How does a protein grip a surface where greasy side chains sit among charges and exposed backbone? Covering the hydrophobic parts is favorable, but any polar group buried along the way loses its water and needs a new partner. That is the problem a nanobody faces at this site on a HAD-IA family hydrolase from Lactobacillaceae. Every structure and outcome here is computed rather than measured.

The target: ATSYYQFEGAQALLRDLKSAGIRLMVGTNGVKKTQLSRLAGSKLDQYFIDCFISEDVGYAKPDERFFAPIKHKYADMSFQNTVMVGDRLQSDILGANQAGLKSIWYNPQQIAVDAPIKPTAVAHSYDQLRELML

The starting nanobody: QVQLQESGGGLVQAGGSLRLSCAASGRTSIINKMGWFRQAPGKEREFVAAVLWYIGVTYNADSVKGRFTISRDNAKNTVSLQMNSLKPEDTAVYYCAAKDKRDRDPFDYAYWGQGTQVTVSS

In silico complex, binder last:
């Protein structure tokens, strides 16, 4: 039940973001075969226009060079129009910040932070993500 | 209740610039997105640009990308639209709009200004 509602909430959010004209891309660490299998198996792949995996890029988050091929392919990306949503403070948020992108830390477990990494915003639920992005 | 007041419209030569401003007052804590729409005579109202209030991410319609810049000032509850390289087809009444964070429909802007005329002469 919990997994079903979490999946349903993510799908509804991604659908609404896509419908609002927001381009959705996956940026993930890992080996290409494994990450592509996870994306295809999730039934969420239909909402994403592109996928960037550290094995293909040659650099992993939080290295800001992970974002370089994304910025090259989508030359209109800027601090003003792009946000990285991620659950890993030390990779997703730090990497986005160093790459000059906005960041939202998705922290549903409400983990306390004693590190100096500052996201643009924090969301503890899909409803909060929705309020931030839609 | 939220009230929106636009300013900054006017007449400008093609290639020129204008800056529109929209001040929000009232119960502004419920706003999560503000934007600009325009309506040319005989045409439907169309989206121009929006900014997500809490994170500052902006969206532009394709027709104005690179020319118009939306920005916000949270301390003054205002958004601005800097319009550069104006063309005669940008002539329209420009409306400020605000979305209620409690409305789950991302396309439903609950609050609208009265509009300000922008006229671009050739």
């Amino acid at each position: 039940a919990t997994s079903y509602y979490q999946f349903e909430g993510a799908q509804a959010l991604l659908r609404d973001l896509k419908s609002a004209g927001i381009r959705l891309m996956v940026g993930t660490n890992g080996v290409k075969k494994t990450q592509l299998s996870r994306l295809a198996g999730s039934k969420l792949d239909q909402y994403f226009i592109d996928c960037f995996i550290s094995e293909d890029v040659g650099y992993a988050k939080p290295d800001e060079r992970f974002f370089a091929p994304i910025k090259h392919k989508y030359a209109d990306m800027s601090f003003q129009n792009t946000v990285m949503v991620g659950d890993r403070l030390q990779s997703d948020i730090l990497g986005a910040n160093q790459a000059g992108l906005k960041s939202i830390w998705y922290n549903p477990q409400q983990i306390a932070v004693d590190a100096p990494i500052k996201p643009t915003a924090v969301a503890h639920s899909y409803d909060q993500l929705r309020e931030l992005m839609l | 209740q939220v009230q929106l007041q636009e300013s900054g419209g006017g007449l400008v030569q093609a290639g020129g610039s204008l800056r529109l401003s929209c001040a929000a007052s009232g119960r502004t804590s419920i706003i999560n997105k503000m934007g600009w729409f325009r309506q040319a005579p005989g045409k439907e109202r169309e989206f121009v640009a929006a900014v997500l209030w809490y994170i500052g991410v902006t969206y532009n319609a394709d027709s104005v990308k690179g020319r118009f810049t939306i920005s916000r000032d949270n301390a003054k509850n205002t958004v601005s639209l800097q319009m550069n390289s104006l063309k005669p087809e940008d002539t329209a009444v420009y409306y400020c709009a605000a979305k209620d964070k409690r409305d789950r429909d991302p396309f439903d802007y609950a609050y609208w200004g009265q509009g300000t005329q922008v006229t671009v002469s050739s």

Residues are numbered sequentially along each chain, without an antibody scheme. Each mutant is made from the best design so far and compared with it.

Do T58F and F107H help or harm binding? They are predicted to help. In CDR2, F58 keeps the backbone hydrogen bond with target Q80 and trades threonine's side-chain bond for packing. In CDR3, F107 rested against target S19 and A20, whereas H107 offers a polar ring that touches S19 and hydrogen-bonds to it. Either change could be responsible, and both carry forward.

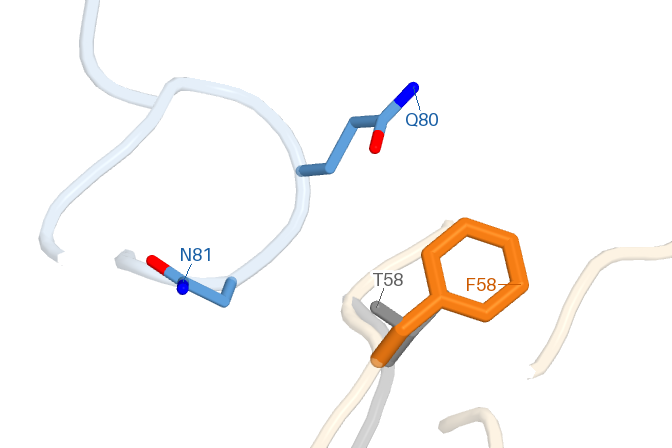
T58F beside target Q80 and N81, with the old side chain gray, the new one orange and target residues blue. In every panel, a dashed line is a polar contact in that particular model; some don't hold up in repeat predictions, and the text doesn't count them.

Do L52R and F58K make the nanobody stick better? No, predicted binding is far worse. The mutant cannot be placed reliably on the target. L52 lay against target M133 and F58 against Q80, so putting positive charges at these packing positions is a plausible cause.

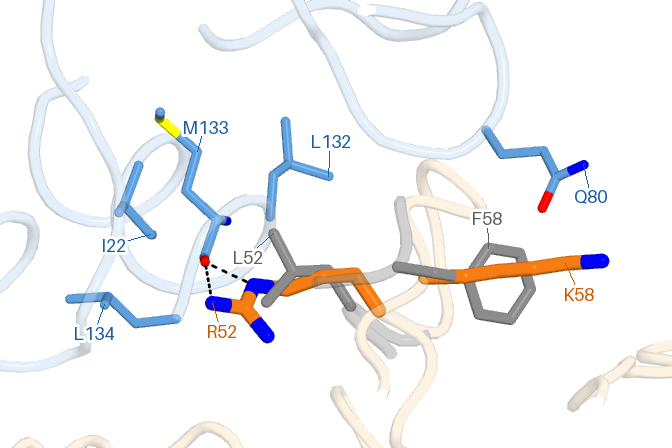
L52R and F58K with target I22, Q80 and M133.

Do I55W, Y59R and K101F undermine what the design already does well? Yes, the prediction is much poorer, with no trustworthy binding arrangement. I55 nestled among target I104, T120 and L132, where tryptophan may be too bulky. But Y59's contact with target I22 and K101's slight touch on E131 are also at stake.

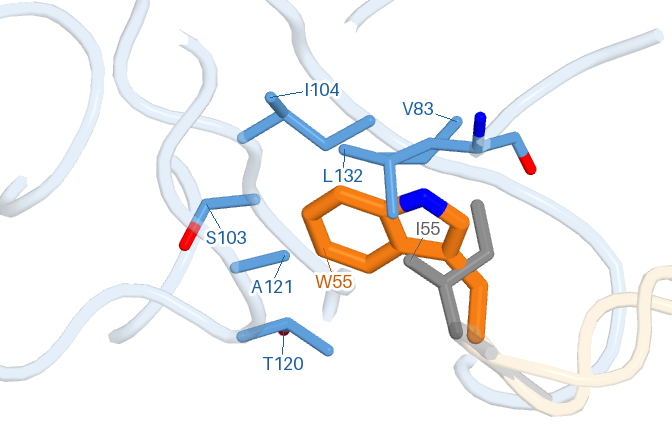
I55W, laid onto the earlier design's pose, among target I104, T120 and L132.

What is the expected effect of L52F and R104T? Greatly diminished binding. F52 reaches beyond target M133 to I22 and L134, but binder I55, V57 and H107 each lose packing, perhaps because the ring shifts the fit. T104 keeps the backbone bond to target R130 while giving up packing there and the salt bridge to D127.

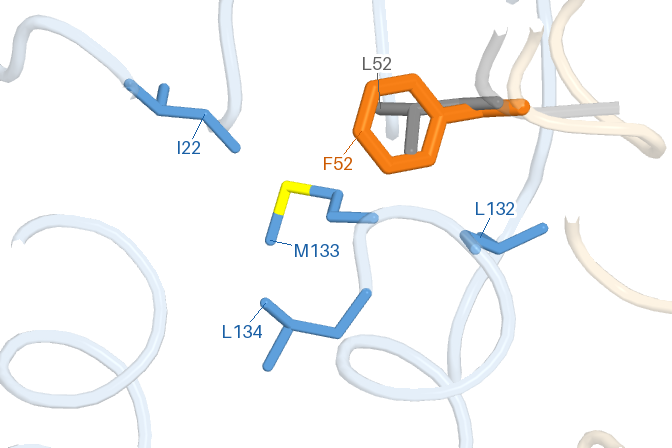
L52F beside target I22, M133 and L134.

Does F58Y make the binder stickier? No, it is modelled as about equally sticky. Both rings lean on target Q80 with the same backbone bond, so the added hydroxyl seems to contribute little. F58 stays.

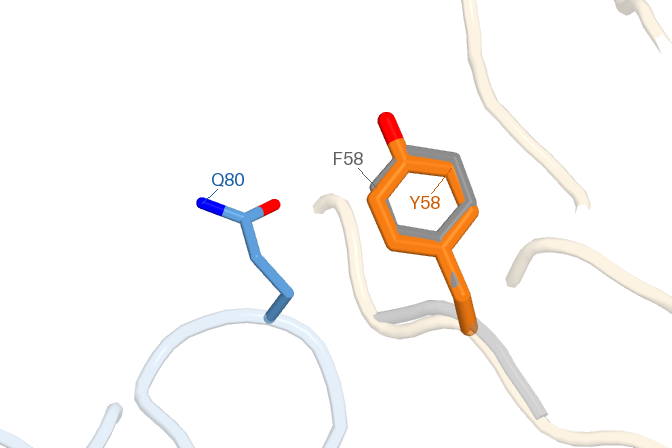
F58Y next to target Q80.

What do K99L and K101N do to affinity? They sharply lower predicted affinity, leaving no dependable placement. K99 both touched target L134 and hydrogen-bonded to its backbone, a bond leucine's side chain cannot make. Since K101 only grazed target E131, position 99 is the likelier culprit, though it is not tested alone.

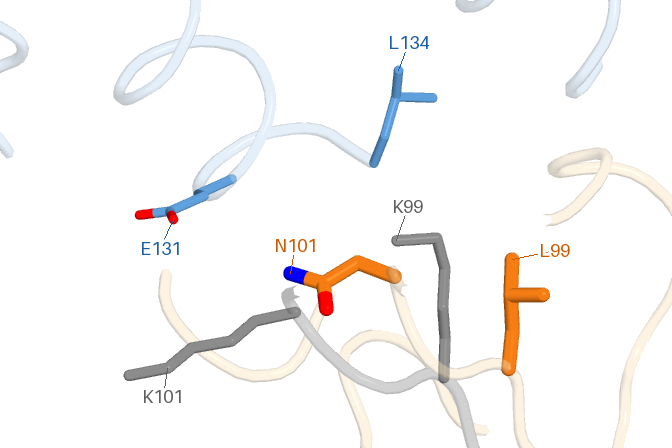
K99L and K101N with target E131 and L134.

Are N32S and P106L helpful or harmful? Harmful, by prediction. In CDR1, the shorter serine loses asparagine's hydrogen bond to the backbone of target E131. L106 adds target S19 and A20 to proline's contacts with D16 and L134, but binder K99 and H107 lose their hydrogen bonds. The extra packing apparently fails to repay those losses.

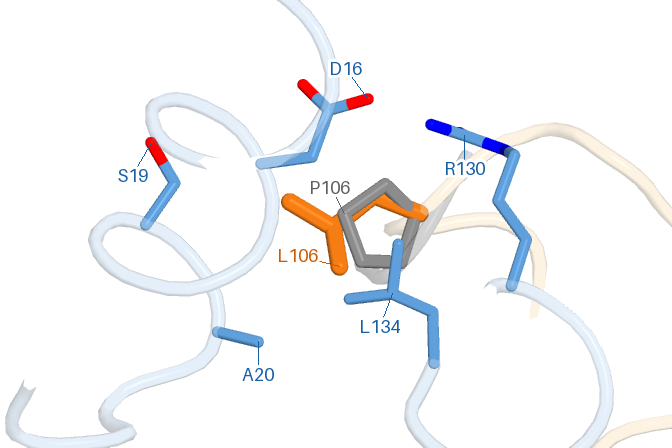
P106L among target D16, S19, A20 and L134.

Does R104K improve the grip? No, computed binding stays roughly where it was. Lysine preserves the salt bridge to target D127 and the backbone bond to R130. It sheds both the packing on R130 and the close approach to its positive charge, effects that may cancel. R104 stays.

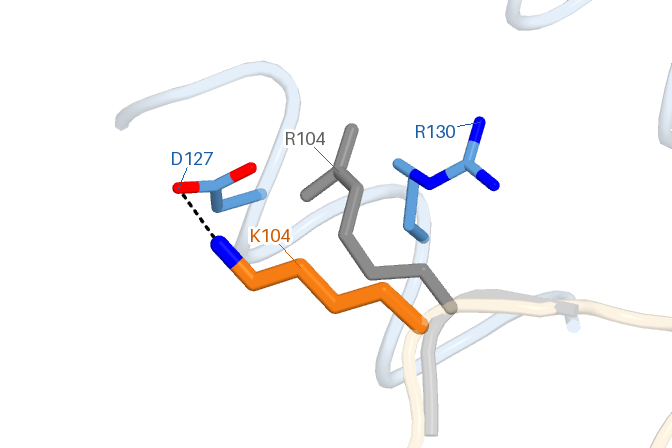
R104K with target D127 and R130.

Does V57I undermine the best design so far? No, it is predicted to build on it. One extra carbon extends the packing from target N81 and V83 to T82 and K102, suggesting that valine left room to fill. Next door, binder F58 moves its backbone bond and packing from target Q80 to N81. I57 carries forward.

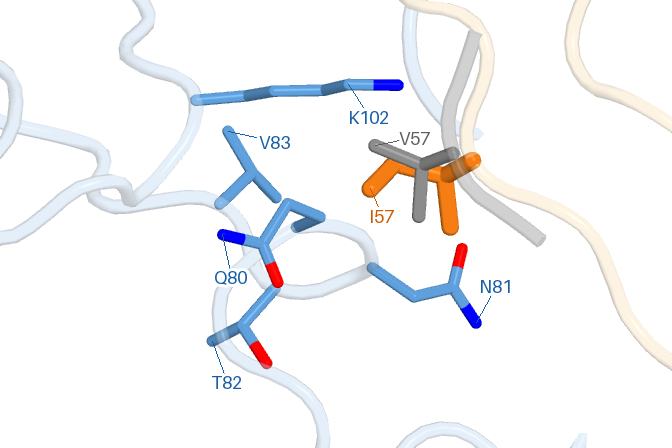
V57I beside target N81, T82, V83 and K102.

What should we expect from N32G, L52N and Y54F? Much weaker predicted binding. Glycine loses the bond to target E131, and N52 exchanges packing on target M133 and L134 for a hydrogen bond to the L132 backbone. F54 rests on L132 just as tyrosine did. The first two substitutions look more costly, although their effects cannot be separated.

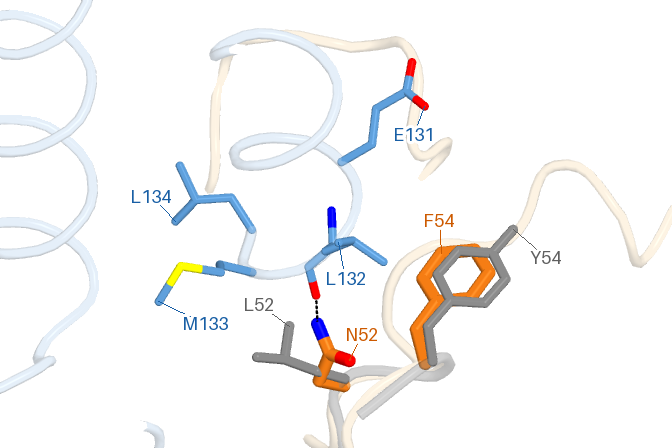
L52N and Y54F with target L132, M133 and L134.

Is the nanobody stickier with Y54R and I55V? No, it is modelled as less sticky. R54 still touches target L132 but brings a charge to that hydrophobic side chain. The smaller V55 keeps its backbone bond to target K102 and its contacts with I104 and L132, yet no longer reaches T120. Either could explain the decline.

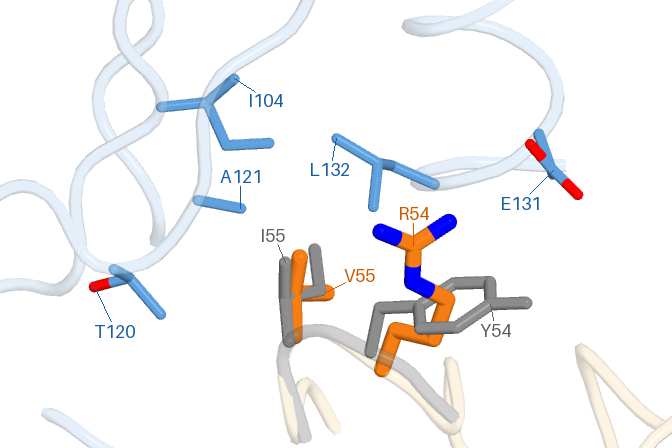
I55V and Y54R near target I104, T120 and L132.

How do Y59I, D103E and D108Y affect affinity? They raise predicted affinity. Y59 had no consistent contact by this stage, whereas I59 settles against target I22, a natural hydrophobic pairing. Positions 103 and 108 make no stable contact before or after, so contacts do not explain any part they play. Elsewhere, binder K99 and H107 regain hydrogen bonds to target L134 and S19. All three substitutions carry forward.

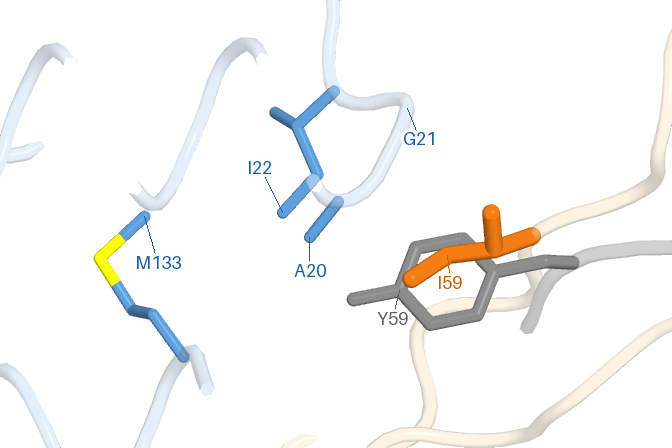
Y59I with target A20, G21, I22 and M133.

Do the reversions I57V, F58T and H107F help or harm? They harm computed binding. V57 loses target T82 and K102, T58 replaces packing on N81 with a hydrogen bond, and F107 gains A20 but cannot hydrogen-bond to S19. This agrees with the earlier gains at these positions.

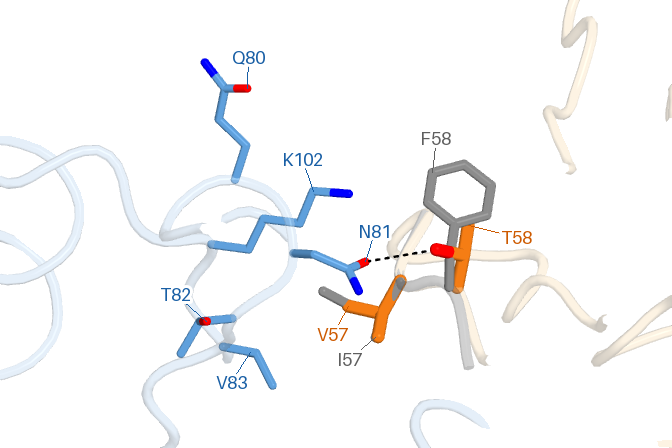
I57V and F58T beside target N81, T82 and K102.

Do K33W, G56Y and K101Y tighten the hold? No, predicted binding is far worse, and no reliable complex emerges. K33 had bonded to the backbone of target L134, G56 had bonded through its own backbone to K102, and K101 had touched E131. Large aromatic rings may crowd these close approaches.

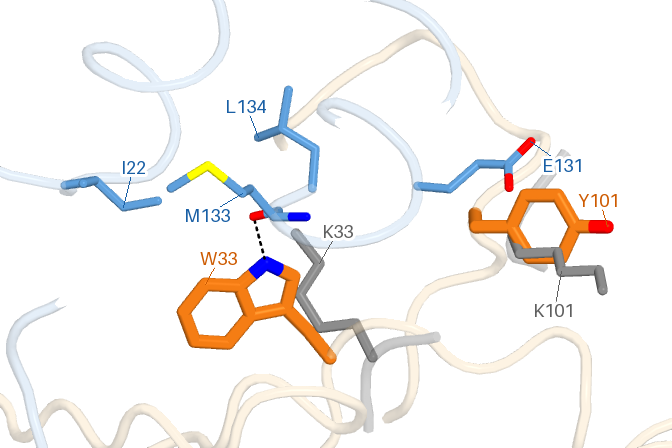
K33W and K101Y with target E131, M133 and L134.

Does K33I alone undercut the design? Yes, modelled binding weakens. Isoleucine touches target L134 but cannot supply lysine's hydrogen bond to its backbone, and binder I55 and P106 lose some packing too. This position seems to need a hydrogen-bond donor.

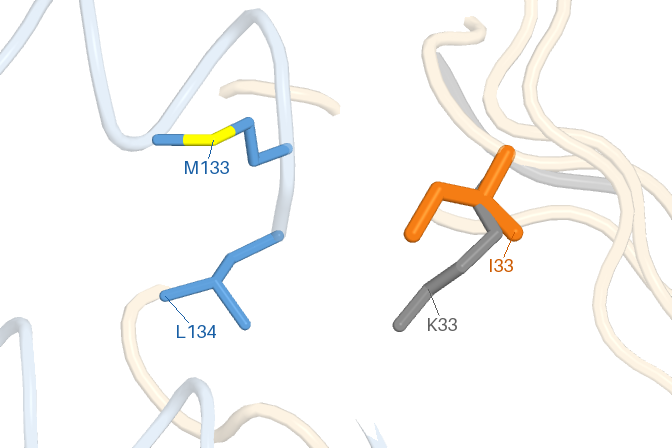
K33I beside target M133 and L134.

The best design overall carries V57I, T58F, Y59I, D103E, F107H and D108Y. It is predicted to bind far better than the starting nanobody, with a confidently modelled interface.

Its sequence: QVQLQESGGGLVQAGGSLRLSCAASGRTSIINKMGWFRQAPGKEREFVAAVLWYIGIFINADSVKGRFTISRDNAKNTVSLQMNSLKPEDTAVYYCAAKDKRERDPHYYAYWGQGTQVTVSS

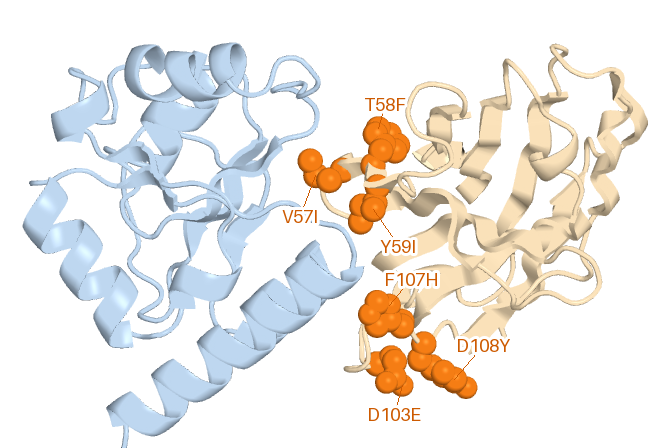
The final complex, with the target pale blue, the binder pale orange and side chains that differ from the start as orange spheres.

For this target, the predictions favor a closely fitted, hydrophobic CDR2: L52 on target M133, Y54 on L132, I55 among I104, T120 and L132, I57 across N81, T82 and K102, an aromatic ring at 58 by N81, and I59 on I22. The binder's backbone at 55, 56 and 58 adds hydrogen bonds to target K102 and N81.

Around that core, they favor polar partners: N32 for the backbone of target E131, K33 and K99 for the backbone of L134, H107 for S19, and arginine or lysine at 104 for D127. They argue against replacing those donors with hydrocarbon, and against charging, enlarging or trimming the packing residues at 52 to 55, though most of these warnings come from mutants with several substitutions at once.